Mutational analysis of an antibody Fv designed against translation initiation factor IF-1

The starting design is an antibody Fv modelled on bacterial translation initiation factor IF-1, where it covers a patch of strands and neighbouring loops, mainly with its heavy chain. All structures and outcomes described here are computed predictions, and none has been checked by experiment.

Target sequence: MAKDAIKIRAKVKEIYSTDEYLVTLESGQDIKANISGKMRVNRIRILPGDEVDVELSPYNLQRGRITYRHNR

Starting design: VH: QVQLVQSGAEVKKPGSSVKVSCKSSGGSLLNARLSWVRQAPGQGLDWMGGIILMILYTAYAQKFQGRVTISADIFSNTAYMELNSLTSEDTAVYFCARSNVLNKSIYYDVWGQGTTVTVSS VL: QSALTQPPAVSGTPGQRVTISCSGSDSKIAGLDINWYQQFPGTAPKLLIYSNNKRPSVVPDRFSGSKSGTSASLAISGLQSEDEAEYYCAAHIDAGMRLVFGGGTQLTVL

Structure prediction before any mutation:
């Protein structure tokens, strides 16, 4: 139950803060996303245009959590 | 007011395929979680699969995996369910149902009228 | 074989309060949102209760839902002849993408 997460690919559109981003889904929809605690601790730098993995709750598709940054 | 209108009844032979359409009016399928549910005569509701178009995600019930394809065309605002390799056990009424992805929980408050598919030789 | 178990039938008389149970095959449904659907013969299901105990505005307040750790319940107070229908509980599992229905309960109004 607590392990239910949807994992998708998205592209970073805008940076709101060190913790909060706007990402574009393959559907063209934009959602807000925060970076994971692991990525923050590892100081992973995310820039507009980066492709990222995003986890979504099935019960809140309007906000995600960035868990990985893919190489360009 | 969101409405779902399904394609008409079909009579099919065993081994063939059927594709049922579900057109949404009054609301975009991008804001929808859409499920397909069937009901054989005298039987209960049987979930077949669904799609969340916003995230391009589909899921299928295990018993239909490999035989069912669920898709949607946002341009026409229409979802489709295609069931292959039909047998007489696939004779049922097929419903589409919609849940708004913006809701805090998942529930289906809009249903299509149902499409009767009869499979007979 | 449904993960949600309902009695196949219940009955009552006009004015009575009846309940329909829905229990999970695992020992916990406490983490699941249970929905209830009403279905008349030859028609599509209609949402009756969502999120365990919430009621759409079009549904009369004599319909109510509740959930305890091992089961959910639909209660119909002031039973009327038009309440004669099939009732299904439902839940989402596996990342919220899979919808599971109970086997259904036929309510007969005597």
């Amino acid at each position: 139950m607590a392990k239910d997460a949807i994992k998708i690919r998205a592209k970073v559109k805008e940076i709101y803060s060190t913790d909060e981003y706007l990402v574009t889904l393959e559907s063209g929809q934009d959602i807000k996303a925060n970076i994971s605690g692991k990525m923050r601790v590892n100081r992973i730098r995310i820039l507009p245009g980066d492709e990222v993995d995003v986890e979504l709750s099935p019960y809140n598709l309007q906000r995600g959590r960035i868990t990985y940054r893919h190489n360009r | 007011q969101v409405q779902l209108v399904q394609s008409g009844a079909e009579v099919k032979k065993p081994g063939s395929s059927v594709k049922v359409s579900c057109k949404s009016s009054g609301g975009s399928l991008l804001n929808a979680r859409l499920s397909w549910v069937r009901q054989a005569p005298g039987q209960g509701l049987d979930w077949m699969g669904g799609i969340i178009l916003m995230i391009l995600y589909t899921a299928y019930a295990q018993k239909f995996q490999g035989r069912v394809t669920i898709s949607a065309d946002i341009f026409s605002n229409t979802a489709y369910m295609e069931l292959n390799s039909l047998t007489s056990e696939d004779t049922a009424v097929y419903f589409c149902a919609r849940s708004n992805v913006l809701n805090k929980s998942i529930y289906y408050d809009v249903w299509g009228q149902g499409t009767t598919v009869t499979v007979s030789s | 074989q449904s993960a949600l178990t309902q009695p196949p039938a219940v009955s009552g008389t006009p004015g009575q309060r009846v309940t329909i149970s829905c229990s999970g095959s695992d020992s916990k449904i406490a983490g699941l949102d249970i929905n209830w659907y009403q279905q008349f013969p030859g028609t599509a299901p209609k949402l009756l209760i969502y999120s365990n105990n919430k009621r759409p505005s079009v549904v009369p307040d004599r319909f109510s839902g509740s959930k305890s750790g091992t089961s959910a319940s639909l209660a119909i107070s002031g039973l009327q002849s038009e309440d004669e229908a099939e009732y299904y509980c439902a839940a989402h599992i596996d990342a919220g993408m899979r919808l599971v229905f109970g086997g259904g309960t036929q309510l007969t109004v005597l």

Residues are numbered sequentially along each chain, not by an antibody numbering scheme. In CDR-H2, heavy I55 lies against the hydrophobic target residues I6, I8 and L56, while heavy M54 meets target L25, Q29 and L61 and hydrogen bonds through its backbone to target S27. Heavy I52, L56 and Y57 rest on target L61, E26 and I6, respectively. In CDR-H1, heavy R33 hydrogen bonds to the backbone of target P58. In CDR-H3, heavy V101, L102 and I106 contact target L61, Q62 and Y59, in that order. Light L32 and A95 reach target M1 and D4. Each step is compared with the reference, meaning the best design up to that point.

1. Heavy V101T + heavy N103V ranks better than the starting design and becomes the reference. Both mutations lie in CDR-H3. Threonine keeps the valine's contact with target L61, and heavy position 103 only grazes target Y59 before and after. Nearby, heavy I106 gains a contact with target P58. The loop may settle more favorably, but this step alone cannot credit either mutation.

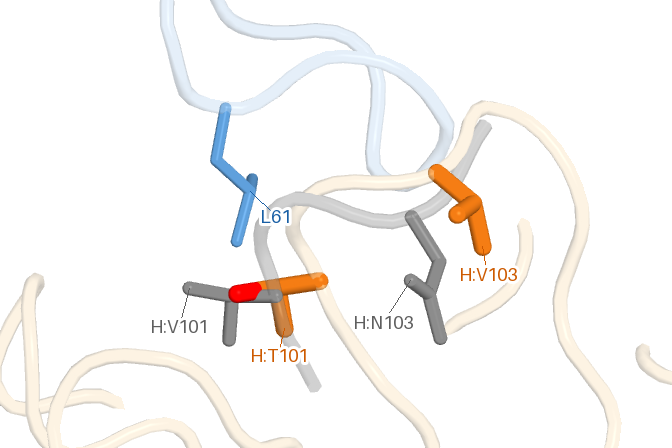
Heavy V101T + heavy N103V is shown beside target L61, with old side chains in gray, new ones in orange and target residues in blue. Here and below, any dashes link polar atoms that lie close in one sampled model; the text follows the consensus of the predictions, so the two can differ.

2. Light A95R leaves predicted affinity about unchanged and is not kept. The arginine, in CDR-L3, retains the alanine's contact with target D4 and adds a salt bridge to it. Light M97 gains a contact with target P58, while heavy L56 loses one with target S27. The charge pair may repay little more than the cost of desolvating and ordering a long side chain.

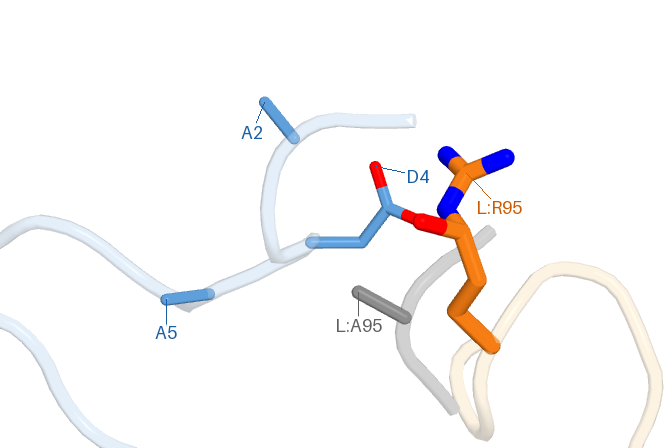
Light A95R is shown with target A2, D4 and A5.

3. Heavy L30W is expected to enhance affinity and is carried forward. The leucine in CDR-H1 rests against target Q29, whereas tryptophan hydrogen bonds to that residue and lies against target S27. An indole offers both a broad face and an NH donor, which plausibly suits this polar edge of the site. Light D94 also comes close to the like-charged target D4, without cancelling the gain.

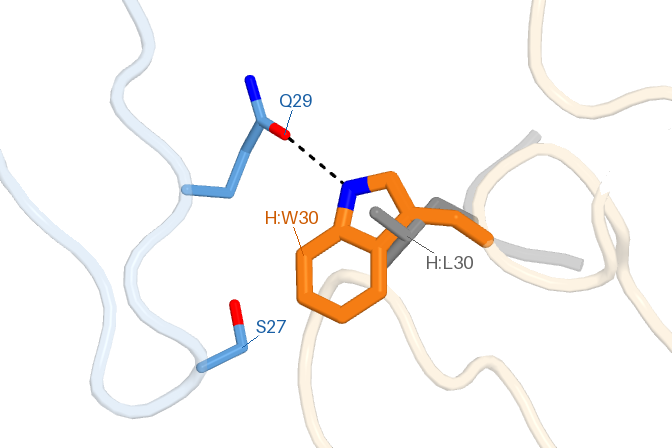
Heavy L30W is shown with target S27 and Q29.

4. Heavy L53P is superior by the score and joins the reference. Leucine and proline both make only glancing contact with target S27, so the contacts do not explain the result. One possibility is that proline restricts the CDR-H2 backbone to a shape that presents its neighbours well.

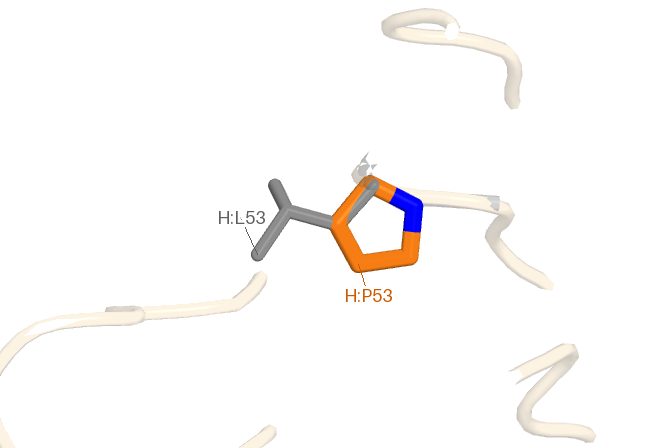
Heavy L53P is shown with no target residue near enough to be drawn.

5. With heavy L56A + heavy L102N, predicted affinity falls, and the reference stands. Alanine still meets target E26 and S27, and asparagine brushes target Q62 as the leucine did. The visible loss is indirect, as heavy I55 no longer reaches target I8. Both mutations remove hydrophobic surface, but their shares of the effect cannot be separated here.

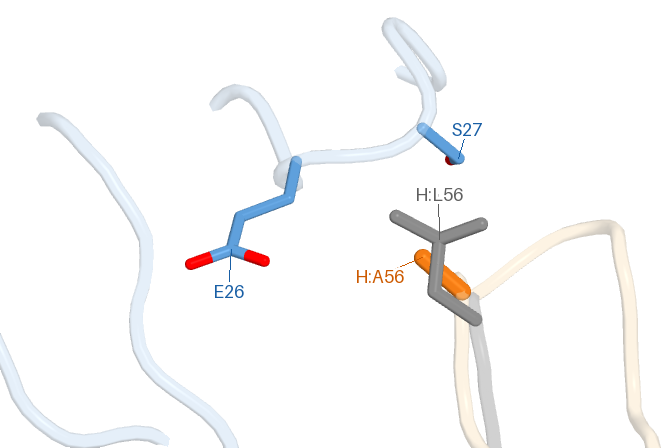
Heavy L56A is shown with target E26 and S27.

6. Heavy R33V + heavy I55Y ranks far worse and is discarded. Valine cannot make the arginine's hydrogen bond to the backbone of target P58 and only skims target L61. Tyrosine keeps the isoleucine's contacts with target I8, L25 and L56 and hydrogen bonds to the backbone of target L61, but gives up target I6. The pose shifts: CDR-H3 gains backbone hydrogen bonds to target P58, N60 and Q62, while heavy W30 loses its bond to target Q29 and heavy I52 and M54 leave target L61. The new polar contacts apparently do not make up for the disturbed fit.

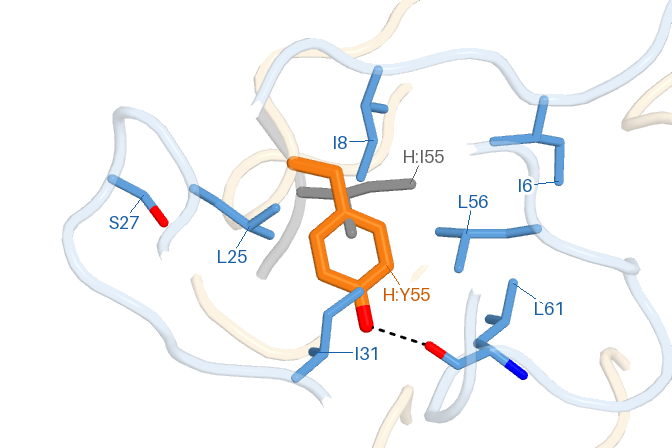
Heavy I55Y is shown among target I6, I8, L25, L56 and L61.

7. Heavy I52T + heavy P53T + heavy L56H + heavy Y57E is expected to be a much weaker binder and is not kept. In the reference, heavy I52 contacts target L61, heavy L56 covers target E26 and S27, and heavy Y57 lies on target I6. The variant cannot be placed reliably, so its contacts are unknown. Making much of CDR-H2 polar while removing its proline probably undermines its fit to a largely hydrophobic patch.

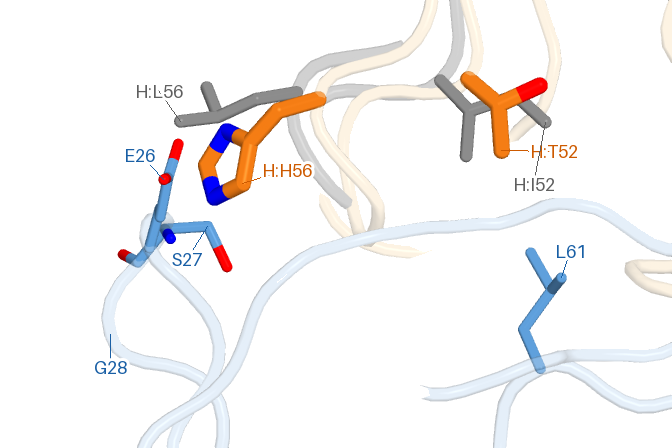
Heavy L56H + heavy I52T is shown with the variant overlaid on the earlier design's pose, near target E26, S27, G28 and L61.

8. Heavy L102N alone is expected to reduce affinity sharply, leaving the reference in place. The leucine's marginal contact with target Q62 gives way to no persistent contact, a change too small to explain so large a penalty. The same mutation costs less alongside heavy L56A in step 5, which suggests that its effect depends on the surrounding sequence.

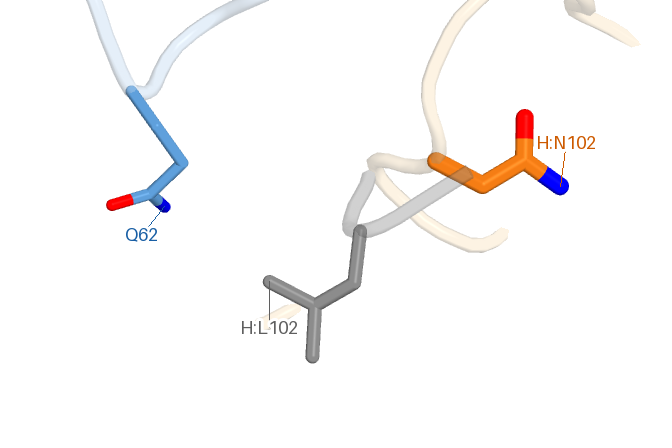
Heavy L102N is shown with target Q62.

9. Heavy L56F + light G96R is far inferior by the score and is dropped. Beforehand, the leucine sits against target E26 and S27, and the glycine just reaches target P58. Afterwards, there is no dependable pose. Both mutations add bulk close to target loops, so crowding is a reasonable guess, though either could be responsible.

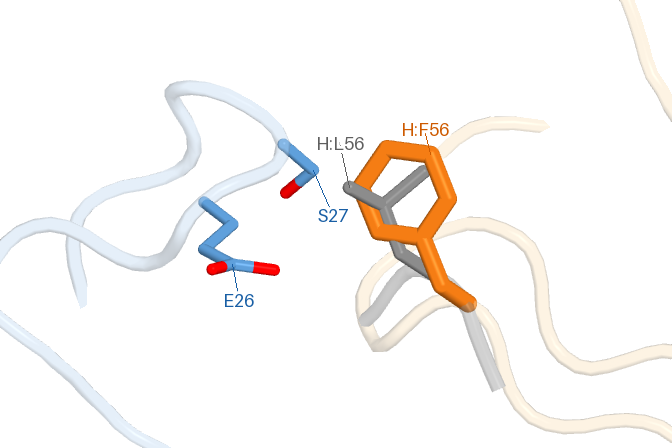
Heavy L56F is shown with target E26 and S27.

10. Heavy W30L + heavy L56G + heavy V103N + light M97E ranks far worse, and the reference is unchanged. Leucine at heavy position 30 still touches target Q29 but loses the hydrogen bond and the contact with target S27. Glycine at heavy position 56 lets go of target E26 and S27, while heavy position 103 stays at the fringe of target Y59. Light E97 forms a salt bridge with target K3, where methionine had no lasting partner. That bridge and a new contact between heavy M54 and target L25 seem insufficient to offset the losses.

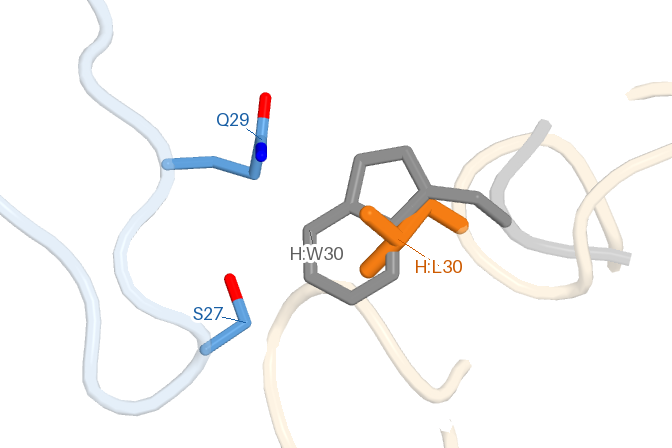
Heavy W30L is shown with target S27 and Q29.

11. Heavy W30L + heavy L56G is expected to be a weaker binder and is also set aside. The same contacts with target E26 and S27 and the hydrogen bond to target Q29 disappear. In addition, heavy I52, heavy I106 and light A95 part from target L61, P58 and A5, respectively. The penalty is milder than in step 10, implying that heavy V103N, light M97E or both add to the cost there.

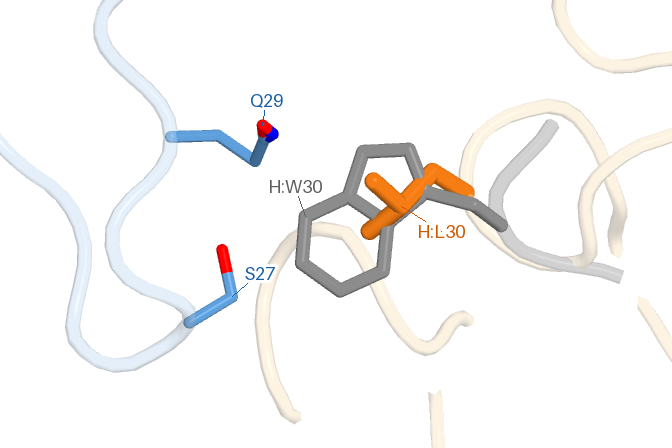
Heavy W30L is shown next to target S27 and Q29.

12. Heavy I106L ranks about level with the reference and is not adopted. Leucine holds target Y59 but not the isoleucine's other partner, target P58. Light D33 gains a hydrogen bond to target Y59 and light A95 reaches target I6, while heavy I55 loses target L56. These exchanges appear to balance, so either aliphatic isomer serves here.

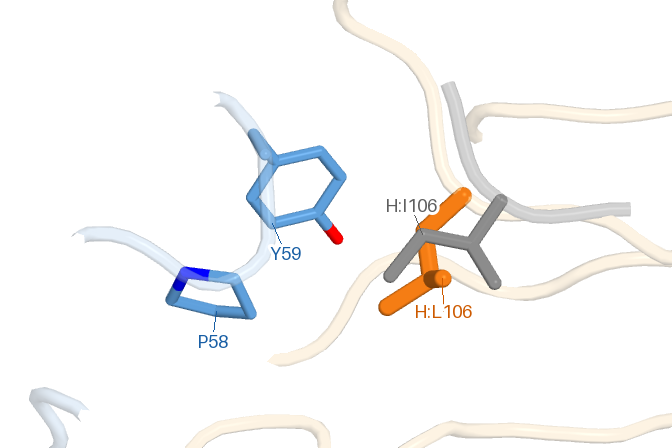
Heavy I106L is shown with target P58 and Y59.

13. Heavy T101V makes little difference to predicted affinity, so threonine stays. Either residue contacts target L61. Heavy L102 settles onto target Q62, while heavy M54 and I55 lose target L61 and I8, respectively. The hydroxyl thus seems dispensable, which points to heavy N103V as the likelier source of the gain in step 1, although the background has since changed.

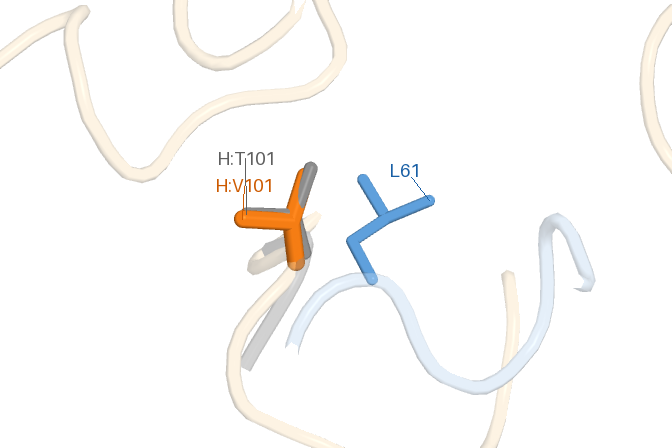
Heavy T101V is shown with target L61.

14. Heavy Y57R is inferior by the score and is not kept. Arginine exchanges the tyrosine's contact with target I6 for a hydrogen bond to the backbone of target K7. Heavy I55 also loses target L25 and L56, and heavy W30 loses its bond to target Q29. An aromatic ring probably suits this hydrophobic strand better than a flexible charged chain does, and it may help to seat heavy I55.

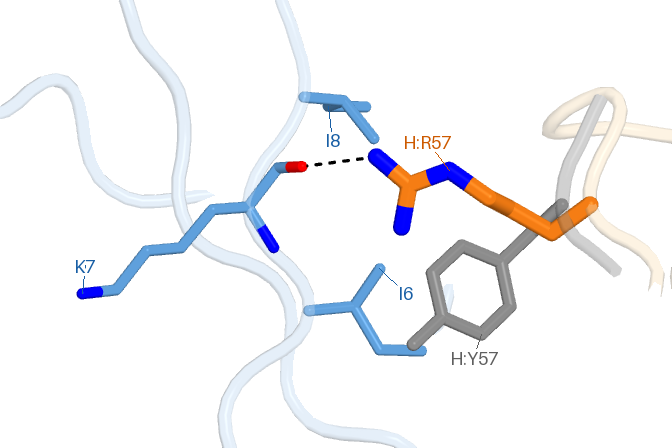
Heavy Y57R is shown with target I6, K7 and I8.

15. With heavy L56A + heavy L102N + heavy S105P + light M97T, predicted affinity rises, and the variant becomes the reference. Alanine preserves the contacts with target E26 and S27, and heavy position 102 moves from the edge of target Q62 onto target L61. Proline gives up the serine's faint contact with target Y59, while light T97 reaches target I6, which methionine did not. Heavy V103 now lies firmly against target Y59 and N60, and heavy I55 gains target L61 as heavy I52 loses it. The hydrogen bonds from heavy W30 to target Q29 and from heavy R33 to target P58 are lost. Because the first two mutations rank worse in step 5, heavy S105P, light M97T or both must reverse their effect, perhaps by reshaping CDR-H3 or adding support at target I6.

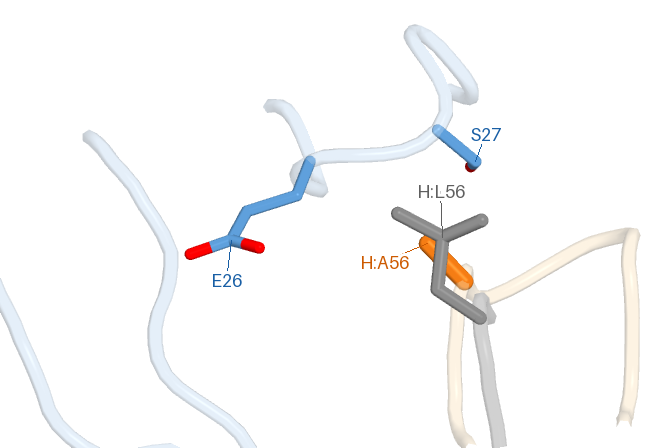
Heavy L56A is shown next to target E26 and S27.

16. Light A95Y is expected to reduce affinity greatly and is discarded. The alanine now nestles among target D4, A5 and P58, and the tyrosine variant yields no trustworthy pose. Arginine is tolerated here in step 2, so size alone is an incomplete explanation. A rigid ring may be harder to accommodate, or the site may be tighter in this reference.

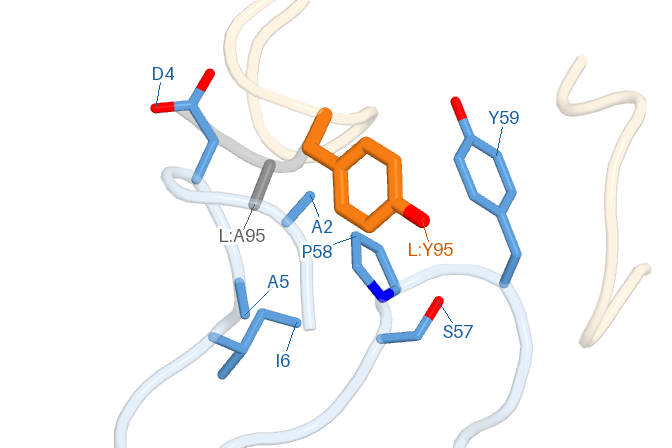
Light A95Y is shown with target residues including D4, A5, I6, P58 and Y59.

17. Heavy A56P ranks far worse, and alanine is retained. The alanine contacts target E26 and S27, whereas the proline variant has no well-defined placement. Proline removes a backbone NH and restricts torsion angles, which may distort this part of CDR-H2 even though it is favorable at heavy position 53.

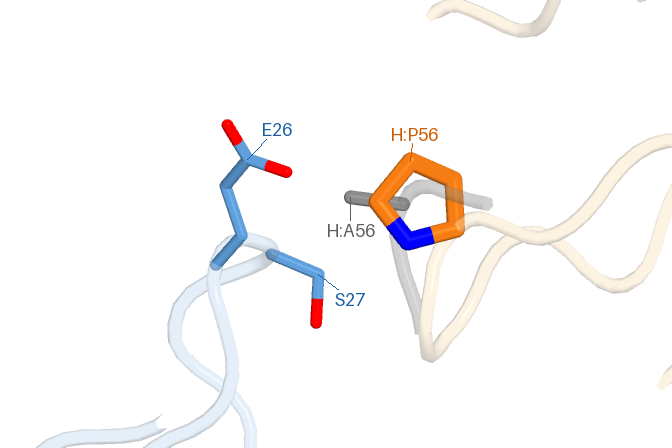
Heavy A56P is shown with target E26 and S27.

18. Heavy I52P + heavy A56V is expected to be a far weaker binder and is not kept. In the reference, the isoleucine only brushes target I6 and L61, and the alanine adjoins target E26 and S27. The variant's position is too uncertain to assign contacts. Proline or the β-branched valine could alter the shape of CDR-H2, but neither is tested alone.

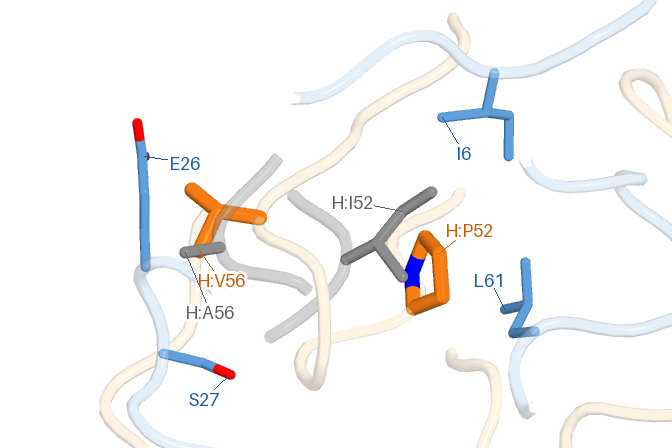
Heavy A56V + heavy I52P is shown with target I6, E26, S27 and L61.

The best design overall is the reference from step 15, which ranks far better than the start and has a confidently predicted interface. It carries heavy L30W + L53P + L56A + V101T + L102N + N103V + S105P, together with light M97T.

Final design: VH: QVQLVQSGAEVKKPGSSVKVSCKSSGGSLWNARLSWVRQAPGQGLDWMGGIIPMIAYTAYAQKFQGRVTISADIFSNTAYMELNSLTSEDTAVYFCARSNTNVKPIYYDVWGQGTTVTVSS VL: QSALTQPPAVSGTPGQRVTISCSGSDSKIAGLDINWYQQFPGTAPKLLIYSNNKRPSVVPDRFSGSKSGTSASLAISGLQSEDEAEYYCAAHIDAGTRLVFGGGTQLTVL

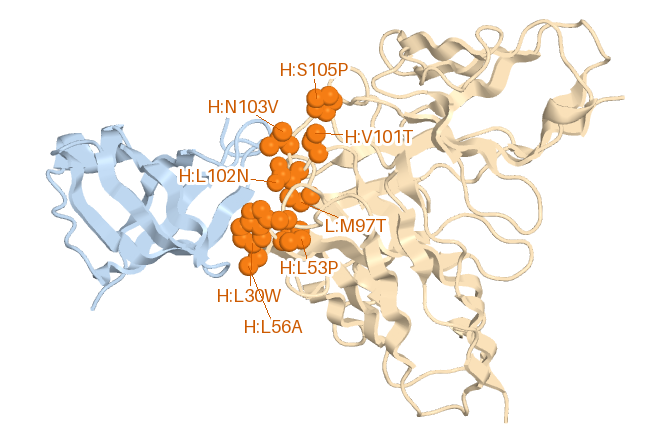
The whole final complex is shown with the target in pale blue, the binder in pale orange and the side chains that differ from the start as orange spheres.

The predictions favor a binder that covers the target's hydrophobic strands with CDR-H2. The aliphatic heavy I55 sits on target I6, L25, L56 and L61, and the aromatic heavy Y57 covers target I6 and I8. At the polar edge formed by target E26, S27 and Q29, they favor tryptophan at heavy position 30, a backbone hydrogen bond from heavy M54, and alanine or leucine at heavy position 56. Proline is preferred over leucine at heavy position 53.

Along the target loop from P58 to L61, heavy N102, V103 and K104 carry the final interface, with the lysine making a backbone hydrogen bond to target P58 and a salt bridge to target D4. Asparagine at heavy position 102 is favored only in the company of the other step 15 mutations, while heavy positions 101 and 106 accept conservative swaps. The light chain contributes small side chains, with light A95 against target D4, A5 and P58 and light T97 against target I6.

The predictions disfavor proline at heavy position 56, arginine at heavy position 57 and tyrosine at light position 95. They also disfavor the combinations that make CDR-H2 broadly polar, put an aromatic ring at heavy position 55 or 56, or trim the latter to glycine. An added salt bridge or hydrogen bond does not by itself ensure higher predicted affinity, and keeping the close fit of CDR-H2 appears to matter more.